# Reviewing a minibinder against peptidoglycan-N-acetylglucosamine deacetylase

The target is a Bacteroidota peptidoglycan-N-acetylglucosamine deacetylase, or possibly one domain of it.

Target sequence: MFLHYSPFWLKAIYPRYTWHVPTTEKVLYLTFDDGPIPDITAFVLENLAAYKAKATFFCIGDNVRKHPEIFREVLKAGHSIGNHTFNHMNGWKSDDKEYIANIEACDRQLGLETNLFRPPYGRMKKSQARLLPGKREIVMWDVLSGDFSKEISPELCLQKTTRYTRPGSIILFHDSIKAAPNMQYALPRFLADFSEKGYRFDALPMHKN

The site combines a hydrophobic helix near the target's N terminus (F8, W9, L10, A12, I13), aromatic loop residues such as Y5, Y14, W92 and W141, and a basic stretch from Y121 to S127.

Starting binder: QLDSPAENLEQIKQFQRENPALDISSDPSGEGIDIDAVDLDAMSPEEIDELFRRIIRLLRKKDDEYNIIVAFV

Predicted structure:
């Protein structure tokens, strides 16, 4: 069971993490976890380009290693890149040294400077957060599409994502095989709906570590 | 706000069931809250706001004592 949005009390417990961008402007921050994967990530890129949208991709290092060509296409399209560990490691089930090494391996594979990190499953220990090098920004989410769930229809995925979206929302989709049926239905319709409402779609800014 | 106070309380109850170390009923200072015993219908809007400020303060205090970060997935 999951919530399609991050409630105010959860954000208040972890105020040092980035859950949304405080603004009244009609701007949204689409984010995609678990890519790049050739056909699926290409679908995302095509749909973003159709709306002149920029987004943020939290990439698994192993997928970048396997699919360098589609990763280069993400970069060429001008999107932001974040670190999602090398092999999608669960921080709650990992010792701290192993977890940090995995994040660093992902940094090396990305081959670029980014402060953006999202923990797989949203799961990380405080000790791990304290050990992160540089000015790392831990990016959570305001709206969770639920595209990974086999328990919801594509229509419900779109409906819930739309319902909880507000100015400055960071919205979590997945460019993964598991999420593709729901994401490929929801994303184009979400882009159309909010573009018609006068929203723009921006990437989260990257800063040097 | 997206949810009522009652909905937010139910979310917090579920959060504590999944994370027993963050149960705010057992605070060493004696300031703990048994959220299962809260009757929102007996409270003014101002009292409800203060209740949630106390709940958040206690949850942050518990989280500072434990090496846990929780996300909904």
């Amino acid at each position: 069971m999951f919530l399609h949005y991050s409630p105010f009390w959860l954000k208040a417990i972890y105020p040092r993490y980035t859950w949304h961008v405080p603004t009244t402007e009609k701007v949204l921050y689409l984010t995609f976890d678990d890519g790049p994967i050739p056909d699926i990530t290409a679908f995302v890129l095509e749909n973003l380009a159709a709306y002149k949208a920029k987004a943020t991709f939290f990439c698994i290092g192993d997928n970048v290693r396997k699919h360098p060509e589609i990763f280069r296409e993400v970069l060429k399209a001008g999107h932001s890149i974040g670190n999602h560990t090398f092999n999608h490691m669960n921080g709650w089930k990992s010792d701290d040294k192993e977890y940090i090494a995995n994040i660093e391996a992902c940094d090396r594979q990305l081959g670029l400077e980014t402060n953006l990190f999202r923990p797989p499953y949203g799961r990380m220990k405080k000790s791990q957060a304290r050990l992160l090098p540089g000015k790392r920004e831990i990016v959570m989410w305001d709206v969770l599409s639920g595209d990974f769930s086999k328990e919801i229809s594509p229509e419900l995925c779109l409906q819930k994502t739309t319902r909880y979206t507000r100015p400055g929302s960071i919205i979590l989709f997945h460019d993964s095989i598991k999420a593709a049926p729901n994401m490929q239905y929801a994303l184009p319709r979400f882009l159309a709906d909010f573009s018609e409402k006068g929203y723009r779609f921006d990437a989260l800014p990257m800063h040097k570590n | 706000q997206l949810d009522s106070p009652a909905e937010n309380l139910e979310q917090i109850k579920q959060f504590q069931r999944e994370n027993p170390a963050l149960d705010i009923s057992s605070d060493p200072s004696g300031e703990g809250i048994d959220i299962d015993a809260v009757d929102l219908d007996a409270m003014s809007p101002e009292e409800i706001d203060e209740l949630f400020r106390r709940i958040i303060r206690l949850l942050r205090k518990k989280d500072d004592e434990y090496n846990i970060i929780v996300a909904f997935v």

This 73-residue minibinder lays two helices against the target's hydrophobic helix, while its C-terminal loop runs past target K126, W92 and W141. Each variant is compared with its parent, the best design so far. Every structure and every effect on binding described here is computed, not measured.

## Q11Y and F52L

Together, Q11Y in binder helix 1 and F52L in helix 2 are predicted to impair binding. Q11 hydrogen bonds to target Y5 and W9; tyrosine still rests against target L3 and Y5 but gives up those bonds and the W9 contact. L52 keeps touching target F8. The lost hydrogen bonds are a plausible cause, though neither replacement is tested alone.

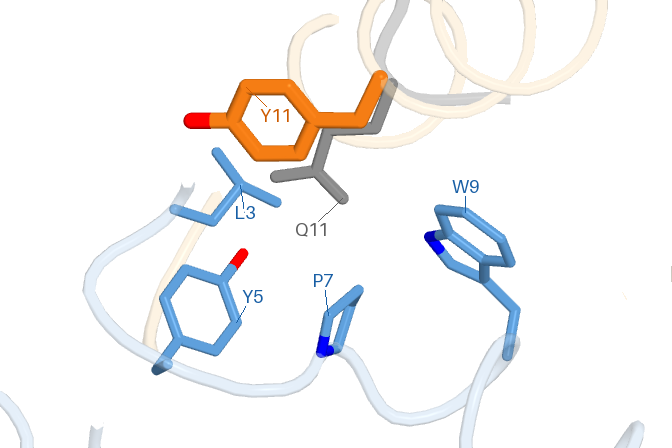
Q11Y beside target L3, Y5, P7 and W9, with the old side chain gray, the new one orange and target residues blue. Each close-up shows one of several predicted models, with close polar atoms joined by dashes; the description keeps to bonds found in a majority of the models.

## I56G

With I56G in helix 2, the modelled interface deteriorates sharply. The parent's isoleucine sits against target F8, W9 and A12, whereas the variant cannot be placed reliably. Glycine removes a hydrophobic side chain and tends to destabilize helices, and either effect could be responsible.

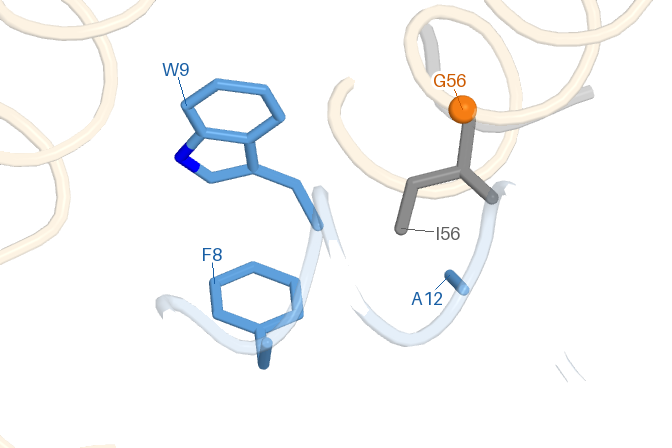
I56G with target F8, W9 and A12.

## I12M and N19I

Combining I12M in helix 1 with N19I in the following loop gives a far poorer predicted binder. I12 lies against target W9, while N19 has no consistent partner on the target. The variant's placement is too uncertain to interpret, so the damage cannot be assigned to either replacement.

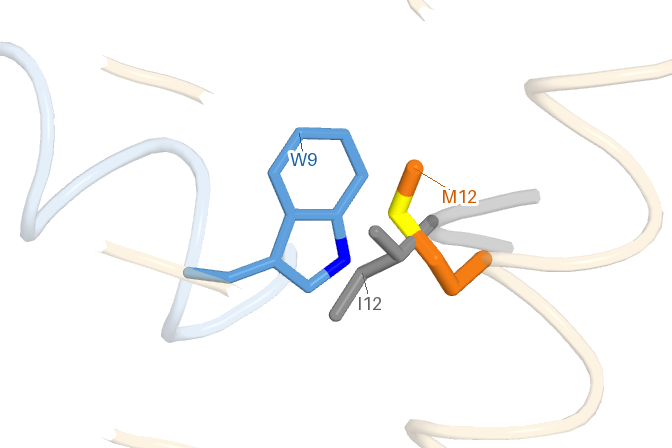
I12M next to target W9.

## F15Y and F52Q

The calculation disfavors F15Y in helix 1 paired with F52Q in helix 2. Tyrosine retains the contact with target W9 and adds L10, but glutamine only grazes target F8, against which F52 packs. A polar amide may cover that aromatic ring poorly, although the pairing leaves the cause open.

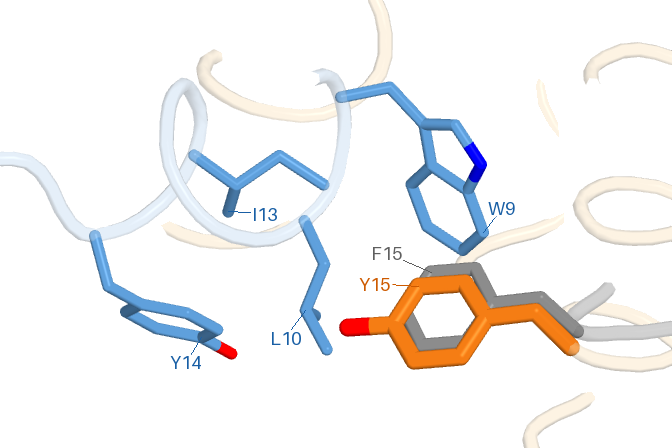
F15Y among target W9, L10, I13 and Y14.

## A71L

A71L, in the C-terminal loop, leaves predicted binding about the same. Alanine skims target G122, M140 and W141, and leucine makes fuller contact with G122 and M140. There seems to be room for a larger side chain but no reward for it, and the parent keeps A71.

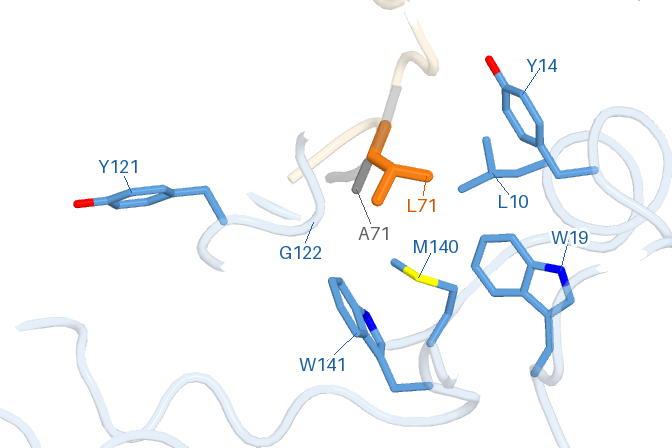
A71L near target G122, M140 and W141.

## V70I

The neighboring replacement V70I makes little difference to the calculation. Valine touches target W92 and has a backbone hydrogen bond to Y14; isoleucine instead meets target L10, W19 and W141. Binder I69 and F72 also lose contact with target K126 and P7, respectively. Gains and losses may cancel, and the replacement is not kept.

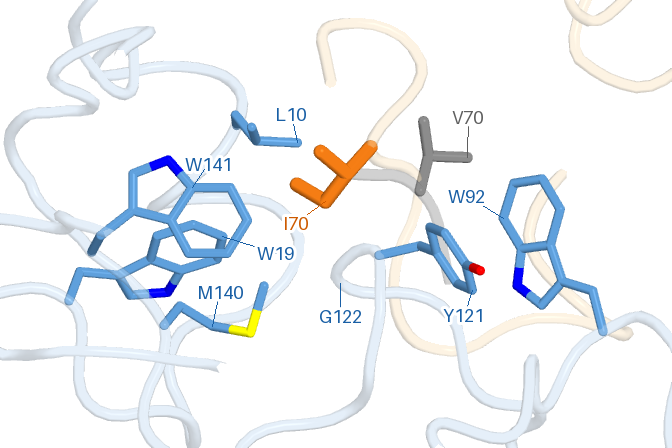
V70I with target L10, W19, W92 and W141.

## N67E

Predicted binding is essentially unchanged by N67E, just beyond helix 2. Asparagine hydrogen bonds to the backbone and side chain of target S127. Glutamate exchanges these for a backbone-to-backbone bond with target K126 and a salt bridge to R130. The trade appears even, so N67 stays.

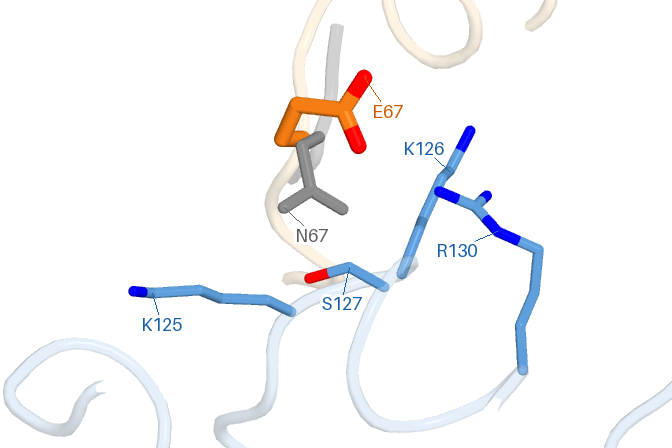
N67E beside target K125, K126, S127 and R130.

## D63V and F72M

D63V in helix 2 and F72M in the C-terminal loop are together predicted to improve binding. Valine still touches target Y14 but loses aspartate's I13 contact, its hydrogen bonds to Y14 and K126, and its K126 salt bridge. Where F72 lies on target L3, P7 and W9, methionine only brushes F2, W141 and L144.

Binder A71 gains a backbone bond with target G122, while binder I56 and V73 lose target F8 and Y121, respectively. These changes, mostly losses, do not readily explain the improvement. Both replacements enter the parent.

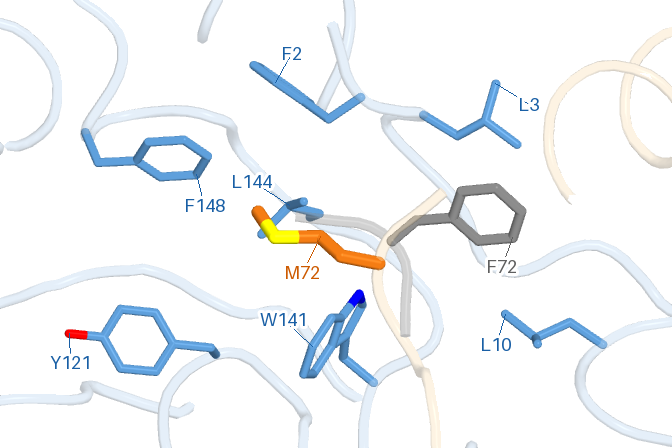
F72M among target F2, L3, W141 and L144.

## V70A

Trimming the loop with V70A yields a better predicted binder, which becomes the parent. Alanine preserves valine's backbone hydrogen bond to target Y14 and its contact with W92, although binder A71 loses its bond to target G122. A smaller side chain may let the loop settle more easily, but the contacts show no clear reason.

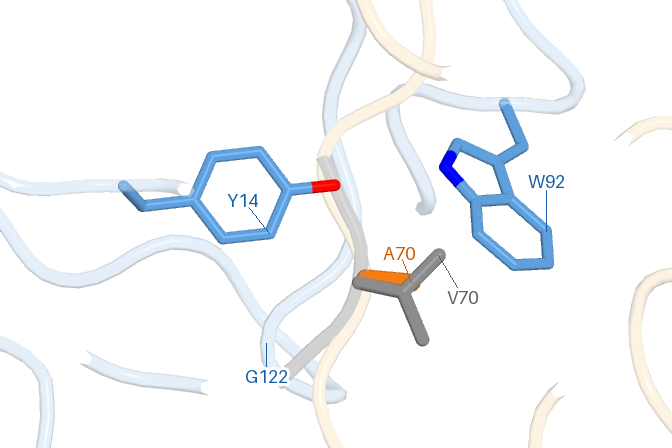
V70A with target Y14, W92 and G122.

## N67D

The calculation is about neutral toward N67D. Aspartate keeps asparagine's hydrogen bonds to the target backbone at K126 and S127 and to the S127 side chain. It adds packing against S127 but approaches the negatively charged target D96, which may offset any benefit. The parent is unchanged.

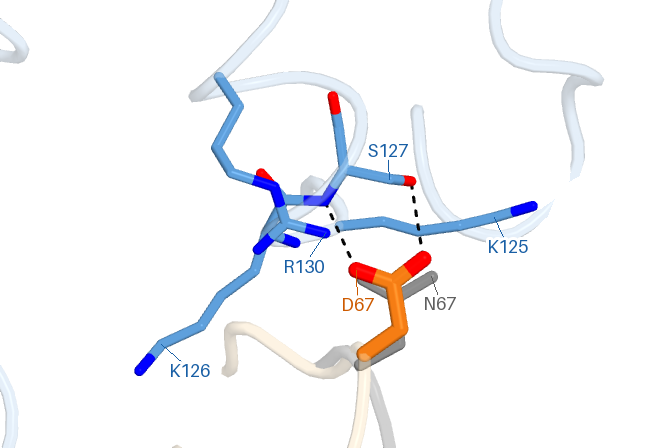
N67D near target K125, K126, S127 and R130.

## N8I and A70G

The modelled interface deteriorates with N8I in helix 1 and A70G in the loop. N8 touches target F8 and W9, whereas isoleucine reaches only F8. Glycine retains the backbone bond to target Y14 but lacks alanine's contact with W92. Elsewhere, binder F52 leaves target F8, while binder L59 and A71 gain contacts. Reduced packing at either replaced position could explain the result.

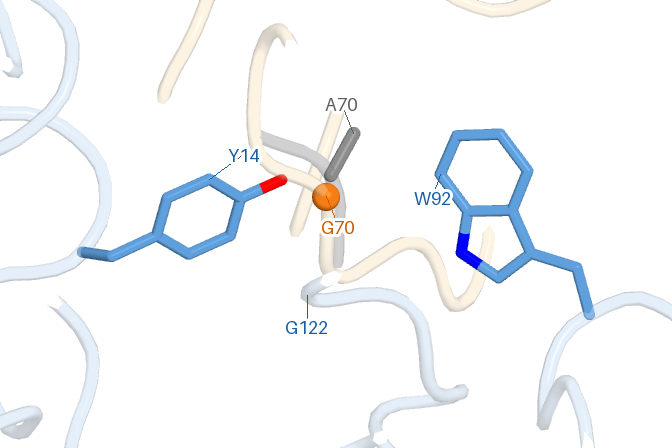
A70G beside target Y14, W92 and G122.

## M72F

Restoring phenylalanine with M72F is predicted to impair binding. In the current parent, methionine rests on target L3 and W9, and phenylalanine does the same. Binder R60 loses a hydrogen bond to the target A12 backbone, and target F8 exchanges binder Q1 for I56. This single replacement isolates a preference for methionine, perhaps because a flexible chain fits more easily than a rigid ring.

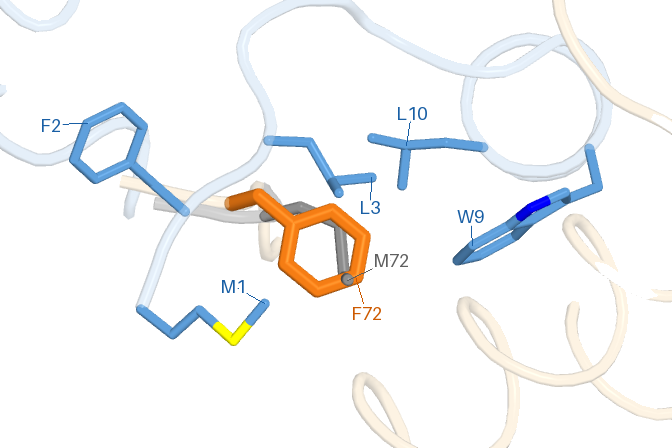
M72F with target M1, F2, L3, W9 and L10.

## A70S and M72F

The loop pair A70S and M72F is disfavored by the calculation. Serine reproduces alanine's interactions with target Y14 and W92, and phenylalanine adds target P7 to the L3 and W9 contacts. Since M72F is unfavorable alone, it may account for the outcome, leaving serine's effect unresolved.

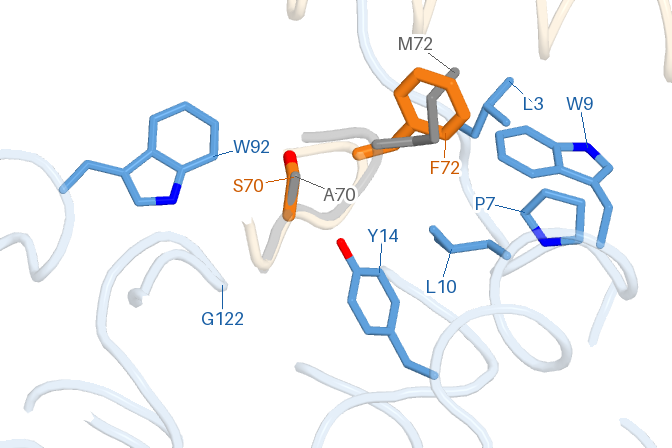
M72F and A70S among target L3, P7, W9, Y14 and W92.

## I12V and I69L

I12V in helix 1 and I69L in the loop are predicted to impair binding severely. In the parent, I12 touches target W9, and I69 nestles among target Y14, Y17, M124, K125 and K126, with backbone hydrogen bonds to W92 and M124. The variant has no dependable modelled position. Both replacements are conservative, suggesting that exact shape matters at one or both sites.

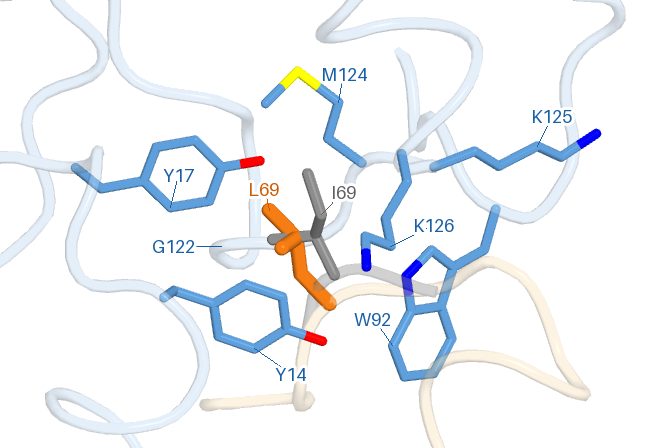
I69L with target Y14, Y17, W92, M124, K125 and K126.

## F15W and L59R

A much poorer predicted binder results from F15W in helix 1 with L59R in helix 2. Tryptophan keeps phenylalanine's contacts with target W9, L10 and I13, and arginine still touches I13, so the contacts do not explain the drop. Extra bulk or a charge against this hydrophobic helix could each be costly.

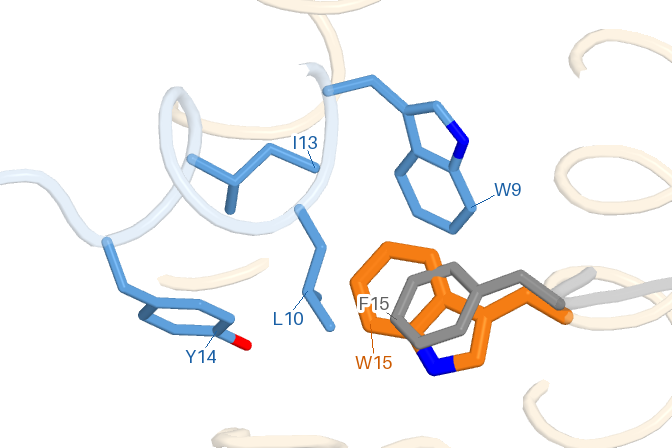
F15W beside target W9, L10, I13 and Y14.

## F15Y and V63S

The modelled interface improves with F15Y in helix 1 and V63S in helix 2, and both are carried forward. Tyrosine stays on target W9 and L10, leaves I13 and adds a hydrogen bond to Y14. Serine trades valine's contact with target Y14 for a hydrogen bond to K126.

Binder A71 also regains its backbone bond with target G122, though binder I68 loses one to target Y14. Each new hydroxyl appears to find a polar partner, but their contributions cannot be separated.

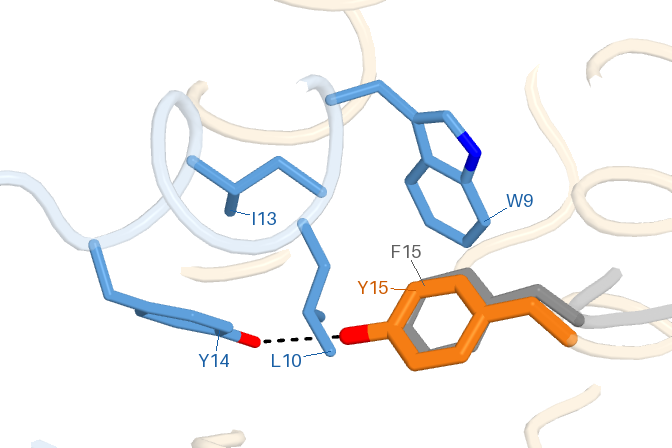
F15Y with target W9, L10, I13 and Y14.

## S63D

The calculation strongly disfavors S63D, a return to the starting residue. In place of serine's hydrogen bond to target K126, aspartate forms a salt bridge with it and hydrogen bonds to target Y14. Farther along, however, binder N67 loses target K125, and binder A71 loses its bond to target G122 and its contact with W141. The attractive local pairing may come at the expense of the loop's fit, or of stripping water from a charged group.

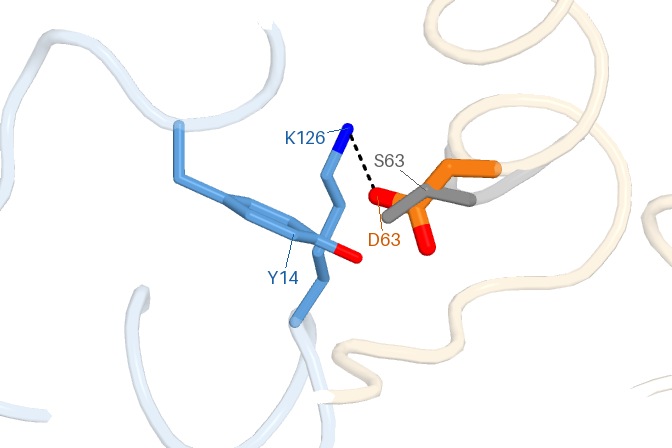
S63D beside target Y14 and K126.

## I56L and A70H

I56L in helix 2 with A70H in the loop makes a poorer predicted binder. Leucine maintains the contacts with target W9 and A12, as histidine does with Y14 and W92. Yet binder F52 and V73 lose target F8 and W141, respectively, suggesting that one or both new shapes disturb nearby packing. Neither is kept.

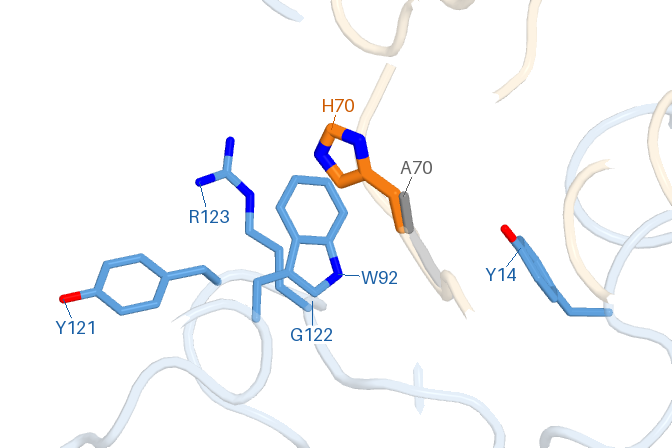
A70H near target Y14, W92, Y121, G122 and R123.

## The design with F15Y, D63S, V70A and F72M

The best design overall carries these four replacements. It is a far better predicted binder than the start, and its interface is modelled with confidence.

Final binder: QLDSPAENLEQIKQYQRENPALDISSDPSGEGIDIDAVDLDAMSPEEIDELFRRIIRLLRKKSDEYNIIAAMV

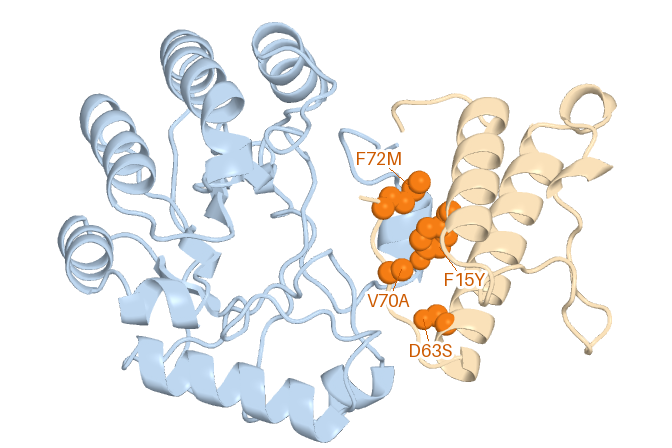
The final complex, with the target pale blue, the binder pale orange and the side chains that differ from the start as orange spheres.

## What this target wants from a binder

The predictions favor hydrophobic cover for the target helix around F8, W9 and I13, supplied by binder I12, Y15, F52, I56 and L59. Hydrogen bonds border this patch, from binder Q11 to target Y5 and W9 and from binder Y15 to target Y14. Glycine at binder position 56 is strongly disfavored. Variants altering Q11, I12, F52 or L59 also fare worse, although each carries a second replacement.

In the binder's C-terminal loop, I69 sits in a broad cradle of target residues and is safest left alone. The calculation prefers small alanine to valine at position 70 and flexible methionine to phenylalanine at 72. Position 67 tolerates asparagine, aspartate or glutamate, and 71 tolerates alanine or leucine. At binder position 63, the predictions favor a small, neutral serine and argue against aspartate, despite its salt bridge to target K126.